User: The target is the type I restriction enzyme R protein N-terminal domain-containing protein from Caldimicrobium sp.

Target sequence: MEYCPRKVDKTPLDKEVAKNLKELFLAKGYPEHSLKTFAPFTFIFNDTTFNLILPLIVELKERCILLCHYKSSVRGLLSFEREALALARVFSSPPPRYALLTNLQMFTLIDVRSGKYEIGGVEKIPDYNPNILLAEPFDDAFFDPNVEKRLLYLYLSGG

Starting binder: MSKEEMVDLILELHRARPPDDDWLMANIFFYLYDRGKYDVAVEVAKRDPSVFEDFVEEVENNPDSQDYIKSNPNLSFEEFKEIVKKEGKI

Predicted complex (target, then binder):
């Protein structure tokens, strides 16, 4: 577990993904300052360090409200949904309200609190409405963080 | 992570499953199937056959799951079931 890239070079594909997602969110009315591309996330579990770069997160009032997770799979995204949910639940405290799992053709919007999801096209990106996006504080834990961390570890370690 | 470590972690996750996370094990089996980790799936099913049977029921009752599984170019869902049942003796 010594090796952990301190700096992850962004590939042309990574840059194209982040650019396309940012344009989609801007078209939905999100202020540019709320859109953080190439968001770093370090996850440590069982003496293993994972350094992830997320293509885009939405940040409002210093909270991550939505986290995007990109997979290049052309077969669809069903096998990645629980990974995206675990990632969002572990990413920040409080967790984001939504995770958006996408290959840029399909979009799965995941409600992080309930784990329910909807699959579709770009229309699954929520329109910008801060009254709705910020409406519920997370007063109580609604998942077991130890379960979510173990799931994320499984998905990141298993290949 | 070794195969044995992965199996132990998956079974630990099953035991720790929150009651409202009905799809946890099905999602894990989708991952194993999609990533070709058939020997891990066999061992998990061998130790707890009900976990695998719940996954099969989910696939057969959910059109989105069926469409996704049928698109796998390496191994059909029916072949996957037969491998797990035969080698897991379930």
């Amino acid at each position: 577990m010594e090796y952990c890239p301190r700096k992850v070079d962004k590939t042309p594909l990574d840059k194209e993904v982040a650019k396309n997602l940012k344009e989609l969110f801007l078209a939905k009315g999100y202020p540019e300052h709320s859109l953080k591309t190439f968001a770093p996330f370090t996850f440590i579990f069982n003496d293993t360090t994972f350094n992830l770069i997320l293509p885009l997160i939405v940040e409002l009032k210093e909270r991550c409200i939505l986290l995007c997770h990109y997979k290049s799979s052309v077969r669809g995204l069903l096998s990645f949904e629980r990974e995206a949910l675990a990632l969002a639940r572990v990413f920040s405290s409080p967790p984001p309200r939504y995770a958006l799992l996408t290959n840029l053709q399909m979009f799965t919007l995941i409600d992080v609190r309930s784990g329910k999801y909807e699959i579709g096209g770009v229309e699954k990106i929520p329109d910008y409405n801060p009254n709705i996006l910020l409406a519920e504080p997370f007063d109580d834990a609604f998942f077991d963080p130890n379960v979510e961390k173990r799931l994320l570890y499984l998905y990141l370690s298993g290949g | 992570m070794s195969k044995e470590e992965m199996v132990d972690l998956i079974l630990e996750l099953h035991r720790a499953r929150p009651p409202d996370d009905d799809w946890l094990m099905a999602n894990i089996f989708f991952y194993l199937y999609d990533r070709g980790k058939y020997d891990v799936a066999v061992e998990v099913a061998k130790r707890d056959p009900s976990v695998f049977e719940d996954f099969v029921e989910e696939v057969e009752n959910n059109p989105d799951s069926q469409d996704y599984i049928k698109s796998n170019p390496n191994l059909s869902f029916e072949e996957f079931k037969e491998i797990v049942k035969k080698e897991g003796k379930i």

All structures and binding outcomes here are predicted by computer, not measured in an assay.

The first candidate has tryptophan in place of both Met6 and Arg35, glycine in place of Glu12 and leucine in place of Ile28. Would it bind more weakly than the starting binder, our template, or more strongly?

Model: Far more weakly, by prediction. Gly12 gives up a salt bridge to target Arg150. Trp35, in helix 2, trades one with target Glu83 for packing against target Arg6, Lys7 and Val8. Trp6 and Leu28 add contacts, but may fit poorly; no single edit can be blamed.

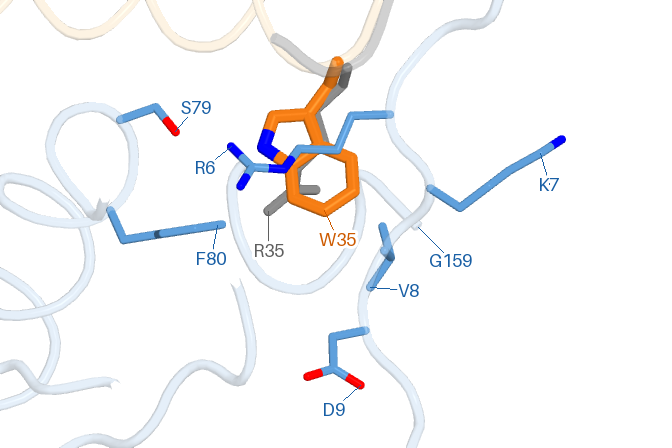
Tryptophan (orange) in place of Arg35 (gray), with target Arg6, Lys7, Val8 and Phe80 in blue. The close-ups each come from a single predicted structure, whose polar contacts are dashed; the description keeps to bonds found in a majority of the models.

User: With arginine in place of Trp23 and leucine in place of Phe30, does the binder attach better?

Model: Yes, it is predicted to, and this becomes the template. Both edits lie in helix 2. Trp23 had no steady contact, whereas Arg23 grazes target Leu78, Glu81 and Tyr117, and its charge may suit the glutamate. Leu30 covers target Leu78 and Ser79 as phenylalanine did, with less bulk. Binder Asp64 also gains a hydrogen bond to target Tyr117.

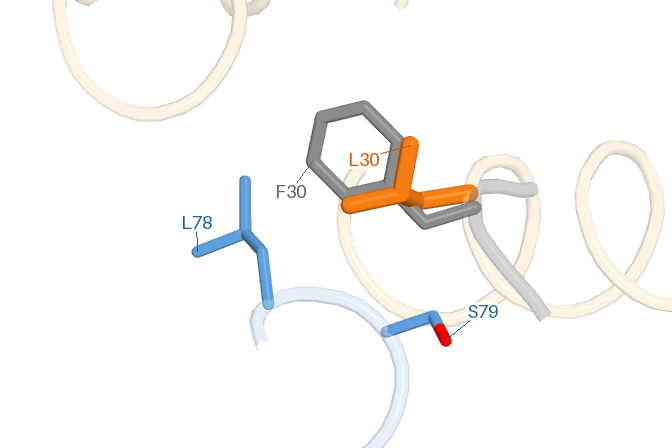
Leucine in place of Phe30, beside target Leu78 and Ser79.

User: Is phenylalanine in place of Met6, valine in place of Leu30, tyrosine in place of Lys37 and threonine in place of Tyr68 an improvement or a regression?

Model: A predicted regression. Tyr68, in helix 5, lay along the target's Arg75–Ser79 stretch, hydrogen-bonding to both ends; the small threonine reaches only Leu78. Val30 loses that same leucine, while Phe6 and Tyr37 preserve the old contacts. Thinner coverage of this stretch is the likely cost.

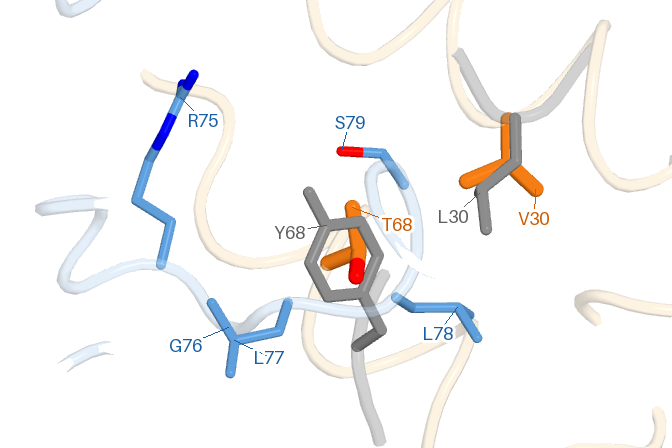
Threonine in place of Tyr68 and valine in place of Leu30, along target Arg75 to Ser79.

User: Would histidine in place of Arg23 and asparagine in place of Asp34 weaken or strengthen binding?

Model: Weaken it, the predictions say. Asp34, in helix 2, formed a salt bridge with target Arg75 and a hydrogen bond with target Ser79; neutral asparagine only brushes the serine. His23 makes no steady contact, and binder Leu30 and Asp64 lose contacts too.

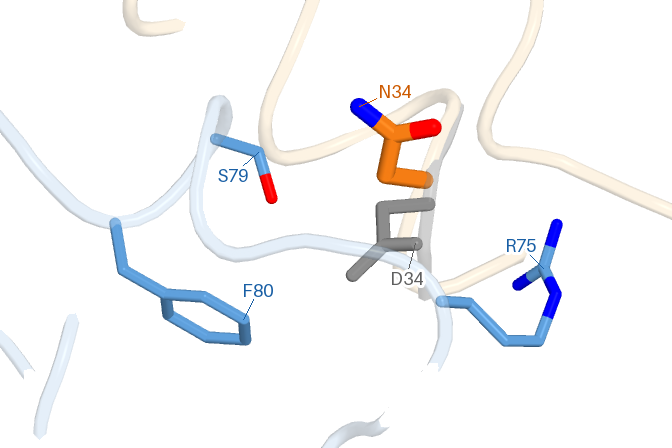
Asparagine in place of Asp34, near target Arg75 and Ser79.

User: Does it attach better with aspartate in place of Leu9 and arginine in place of Glu12?

Model: No, less well in the model. Leu9, in helix 1, rested on target Arg150, Tyr153 and Leu154. Aspartate forms a salt bridge with Arg150 but abandons the two hydrophobic partners, and Arg12 brings a like charge beside that arginine. The bridge apparently cannot offset these costs.

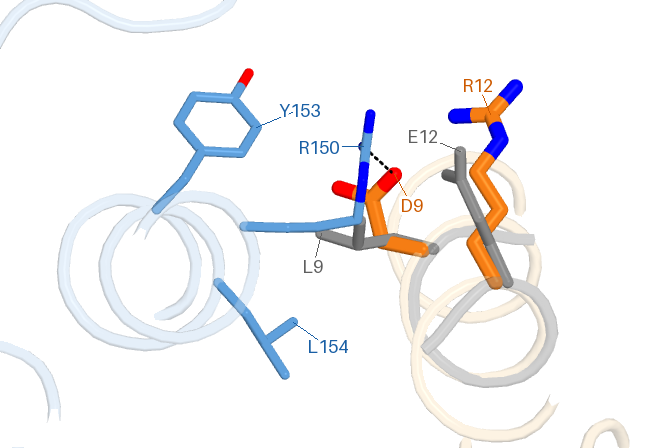
Aspartate in place of Leu9 and arginine in place of Glu12, by target Arg150, Tyr153 and Leu154.

User: Take serine in place of Arg23, valine in place of Leu30, tyrosine in place of Asn62 and leucine in place of Asp64. Improvement or regression?

Model: Neither; it is predicted to be on par, so the template stays. Positions 23, 62 and 64 lose touch with target Tyr117, Val30 releases target Leu78, and binder Asp34 loses its salt bridge while picking up that leucine. The contacts don't explain why so much loss is tolerated.

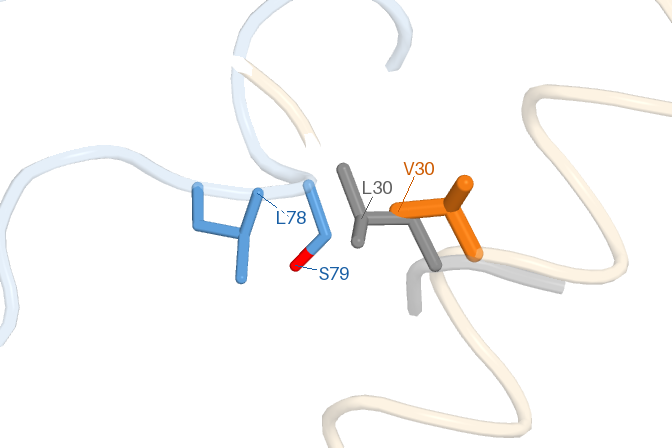
Valine in place of Leu30, beside target Leu78 and Ser79.

User: Would binding be weaker or stronger with threonine in place of Ser2, methionine in place of Leu24, aspartate in place of Glu57 and glycine in place of Lys89?

Model: Probably neither; the prediction is roughly equal. Met24, in helix 2, meets target Leu151 as leucine did, one hydrophobic side chain for another. The other three positions make no steady contact before or after.

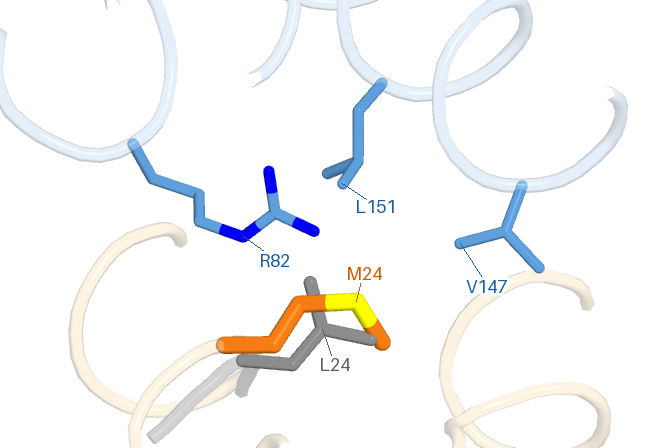
Methionine in place of Leu24, near target Arg82, Val147 and Leu151.

User: Does it attach better with tryptophan in place of Met1, glutamate in place of Asp34, histidine in place of Arg35 and lysine in place of Tyr68?

Model: No, the predicted binding is far worse, and the binder shifts position. Glu34 keeps the charge but loses the bonds to target Arg75 and Ser79, suggesting that length matters. His35 loses the bridge to target Glu83. Lys68 pairs with target Glu81 but surrenders most of tyrosine's contacts, and Trp1's new hydrogen bond to target Ser157 does not rescue the candidate.

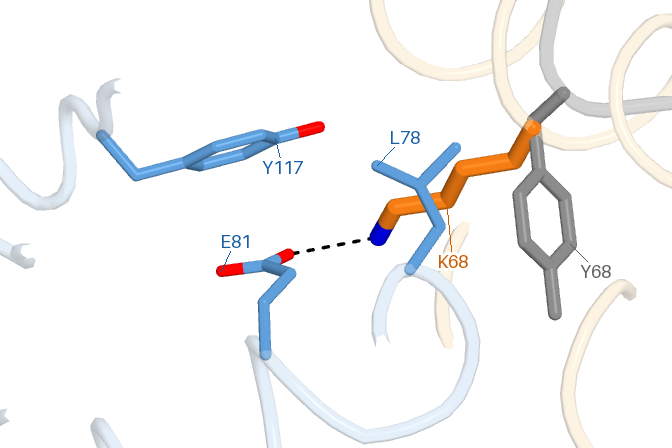
Lysine in place of Tyr68, near target Leu78 and Glu81, with the old binder laid onto the new pose.

User: Is glutamate in place of Asp39, with isoleucine in place of Asn72, an improvement or a regression?

Model: Neither, as computed. Position 39, in helix 3, has no steady contact either way. In its loop, Ile72 only skims target Arg75, where asparagine leaned against it, so that contact seems dispensable.

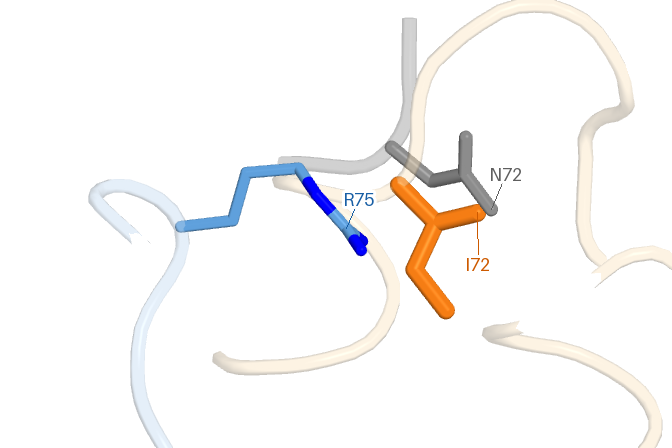
Isoleucine in place of Asn72, beside target Arg75.

User: Would alanine in place of Arg17, methionine in place of Leu24, tryptophan in place of Tyr31 and glutamine in place of Ser71 bind more weakly or more strongly?

Model: More strongly, by prediction, making this the new template. In helix 2, Trp31's larger ring keeps target Leu154 and Tyr155 and also reaches Gly158. Nearby, binder Asn27 gains hydrogen bonds to target Tyr155 and the Leu78 backbone. Gln71 stays against target Arg75 but loses serine's hydrogen bond, Met24 keeps target Leu151, and position 17 remains out of contact. Tryptophan is a plausible contributor, but is not isolated.

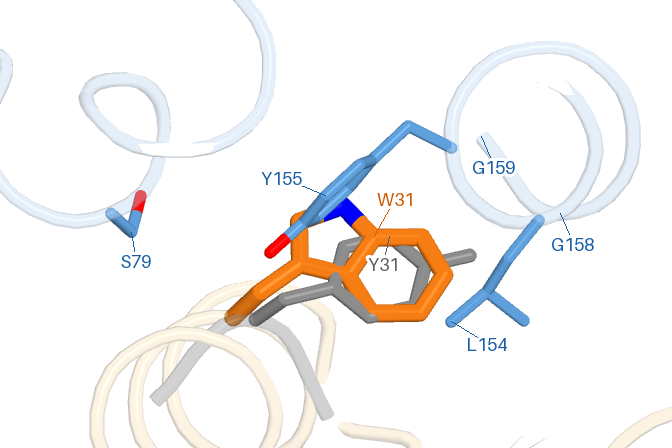
Tryptophan in place of Tyr31, against target Leu154, Tyr155 and Gly158.

User: Does it attach better with leucine in place of both Met6 and Arg23, alanine in place of Leu9 and serine in place of Asp64?

Model: No, far less well in the model. Leu6 retains target Leu154, but Ala9 is too short to cover target Arg150, Tyr153 and Leu154. Leu23 loses the template's salt bridge to target Glu81, and Ser64 leaves target Tyr117 and Ile119. Edits at 23 and 64 were tolerated earlier, which casts suspicion on Ala9, though the template has since changed.

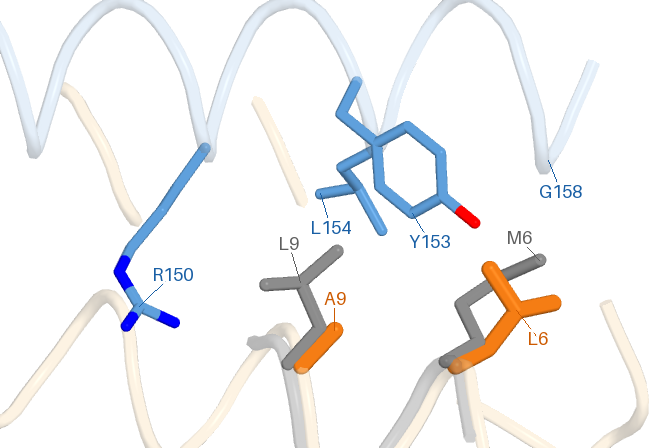
Alanine in place of Leu9 and leucine in place of Met6, by target Arg150, Tyr153 and Leu154.

User: What about glutamine in place of Asn27, tyrosine in place of Trp31, isoleucine in place of Val42 and serine in place of Gln71: improvement or regression?

Model: Neither; predicted binding is level. Tyr31 touches only target Tyr155, and Gln27 exchanges asparagine's hydrogen bonds for one to target Glu81. Ser71 regains hydrogen bonding to target Arg75, perhaps compensating, while position 42 makes no steady contact. Tryptophan therefore looks replaceable in this combination.

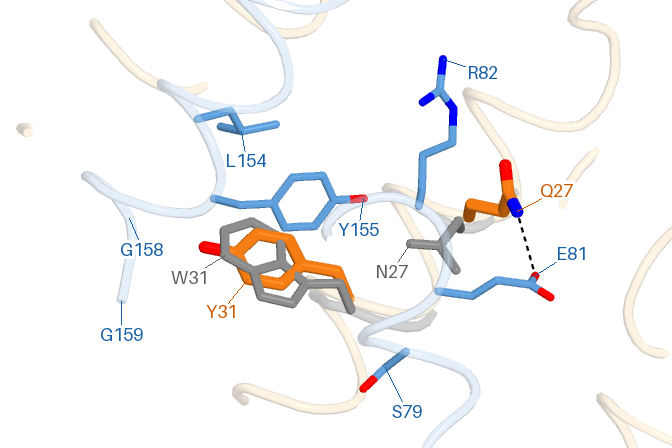
Tyrosine in place of Trp31 and glutamine in place of Asn27, near target Glu81, Arg82 and Tyr155.

User: Would leucine in place of Met24, phenylalanine in place of both Leu30 and Trp31, and serine in place of Gln71 be weaker or stronger?

Model: Weaker, according to the prediction. All four positions keep their target partners, and some add more, but binder Asn27 loses its hydrogen bonds to target Leu78 and Tyr155. The adjacent phenylalanines may seat helix 2 differently; the contacts alone don't settle it.

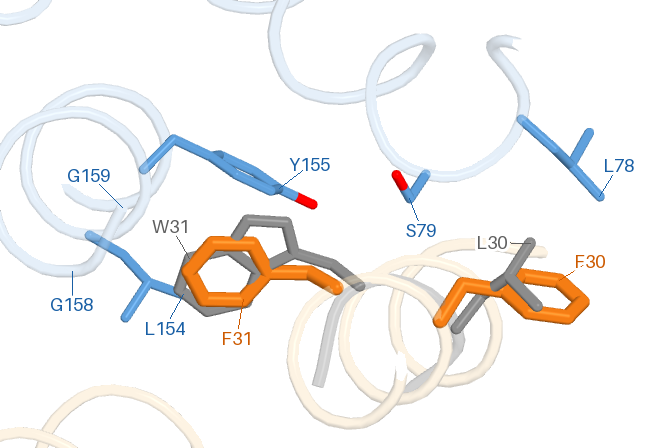
Phenylalanine in place of Trp31 and Leu30, by target Leu78, Ser79, Leu154 and Tyr155.

User: Does it attach better with lysine in place of Leu13, glutamine in place of Met24, and leucine in place of both Ile28 and Tyr68?

Model: No, it is predicted to attach far less well. Leu13, in helix 1, nestled among target Val147, Arg150, Leu151 and Leu154; lysine keeps only part of that and brings positive charge near target Arg82. Gln24 hydrogen-bonds to that arginine but leaves target Leu151, as does Leu28. Leu68 scarcely reaches the stretch tyrosine covered. Both main contact patches deteriorate together.

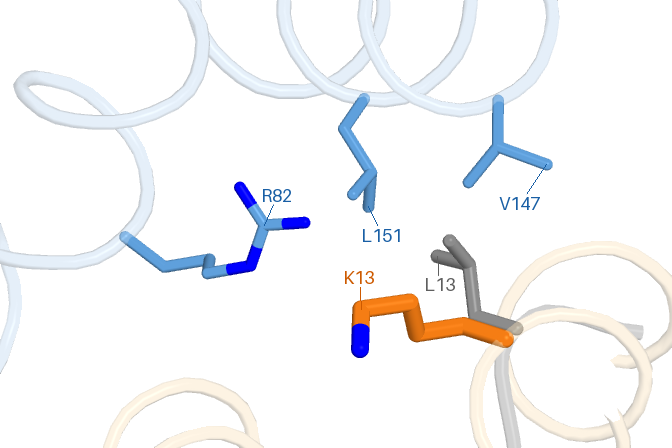
Lysine in place of Leu13, near target Arg82, Val147 and Leu151, with the old binder laid onto the new pose.

User: Is leucine in place of Arg35, with valine in place of Ile69, an improvement or a regression?

Model: Neither, in the predictions. In this template Arg35 only grazes target Phe80 and Gly159, and leucine is similarly loose by target Gly158 and Gly159. Position 69 has no steady contact, so little is at stake.

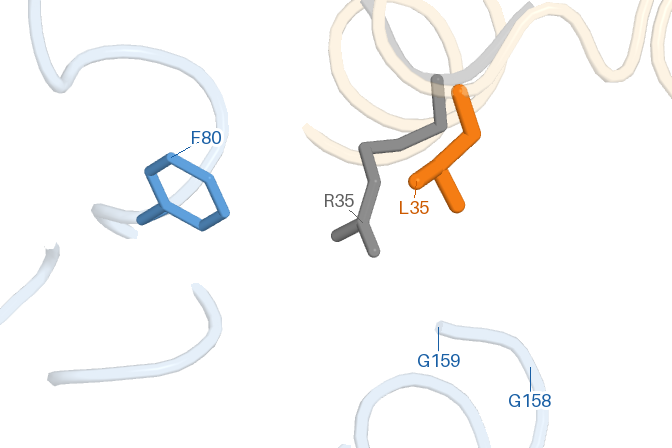
Leucine in place of Arg35, near target Phe80, Gly158 and Gly159.

User: Would leucine in place of Arg35, with alanine in place of Ser65, bind more weakly or more strongly?

Model: Probably neither; again the prediction is about equal, and the template stands. Leu35 remains peripheral, and Ala65, in helix 5, skims target Leu78 just as serine did.

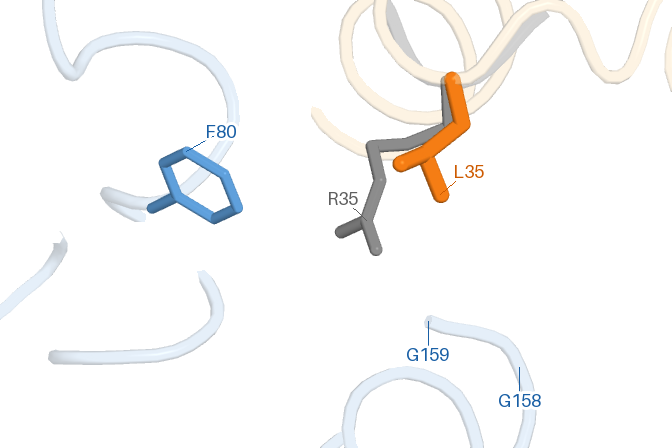
Leucine in place of Arg35, with target Phe80, Gly158 and Gly159.

User: Which design is best overall, and what does this target want?

Model: The tenth candidate, predicted to bind better than the start through a confidently modelled interface. It carries Ala17, Arg23, Met24, Leu30, Trp31 and Gln71.

Final binder: MSKEEMVDLILELHRAAPPDDDRMMANIFLWLYDRGKYDVAVEVAKRDPSVFEDFVEEVENNPDSQDYIKQNPNLSFEEFKEIVKKEGKI

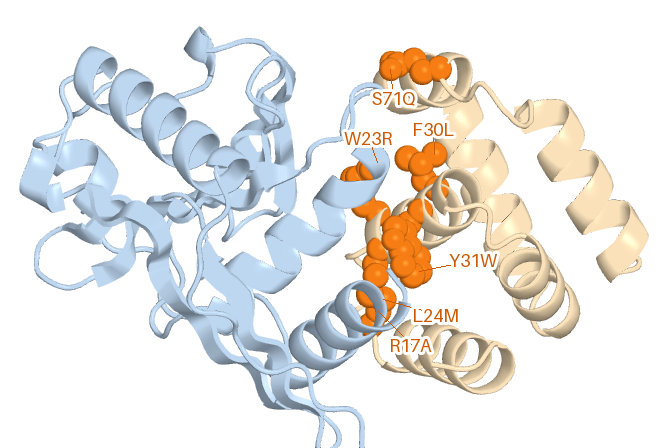
The whole final complex, target pale blue and binder pale orange, with side chains that differ from the start as orange spheres.

The predictions favor covering two patches. The target helix bearing Leu151, Tyr153, Leu154 and Tyr155 suits substantial hydrophobic side chains: binder Leu9, Leu13 and Ile28, leucine or methionine at 24, and tryptophan or tyrosine at 31. The target's Arg75–Ser79 stretch suits a mix of packing and hydrogen bonding from binder Tyr68, Asp34 and a modest aliphatic residue at 30. Every candidate replacing Leu9, Asp34 or Tyr68 fares worse, although always alongside other edits.

Around these patches, the favored design pairs binder Glu12 with target Arg150 and binder Arg23 with target Glu81, while binder Asn27 links both patches through hydrogen bonds. Binder positions 35 and 72 allow some variation. The predictions argue against shrinking or charging the hydrophobic contacts, placing positive charge beside target Arg82 or Arg150, and trading broad packing for a single salt bridge.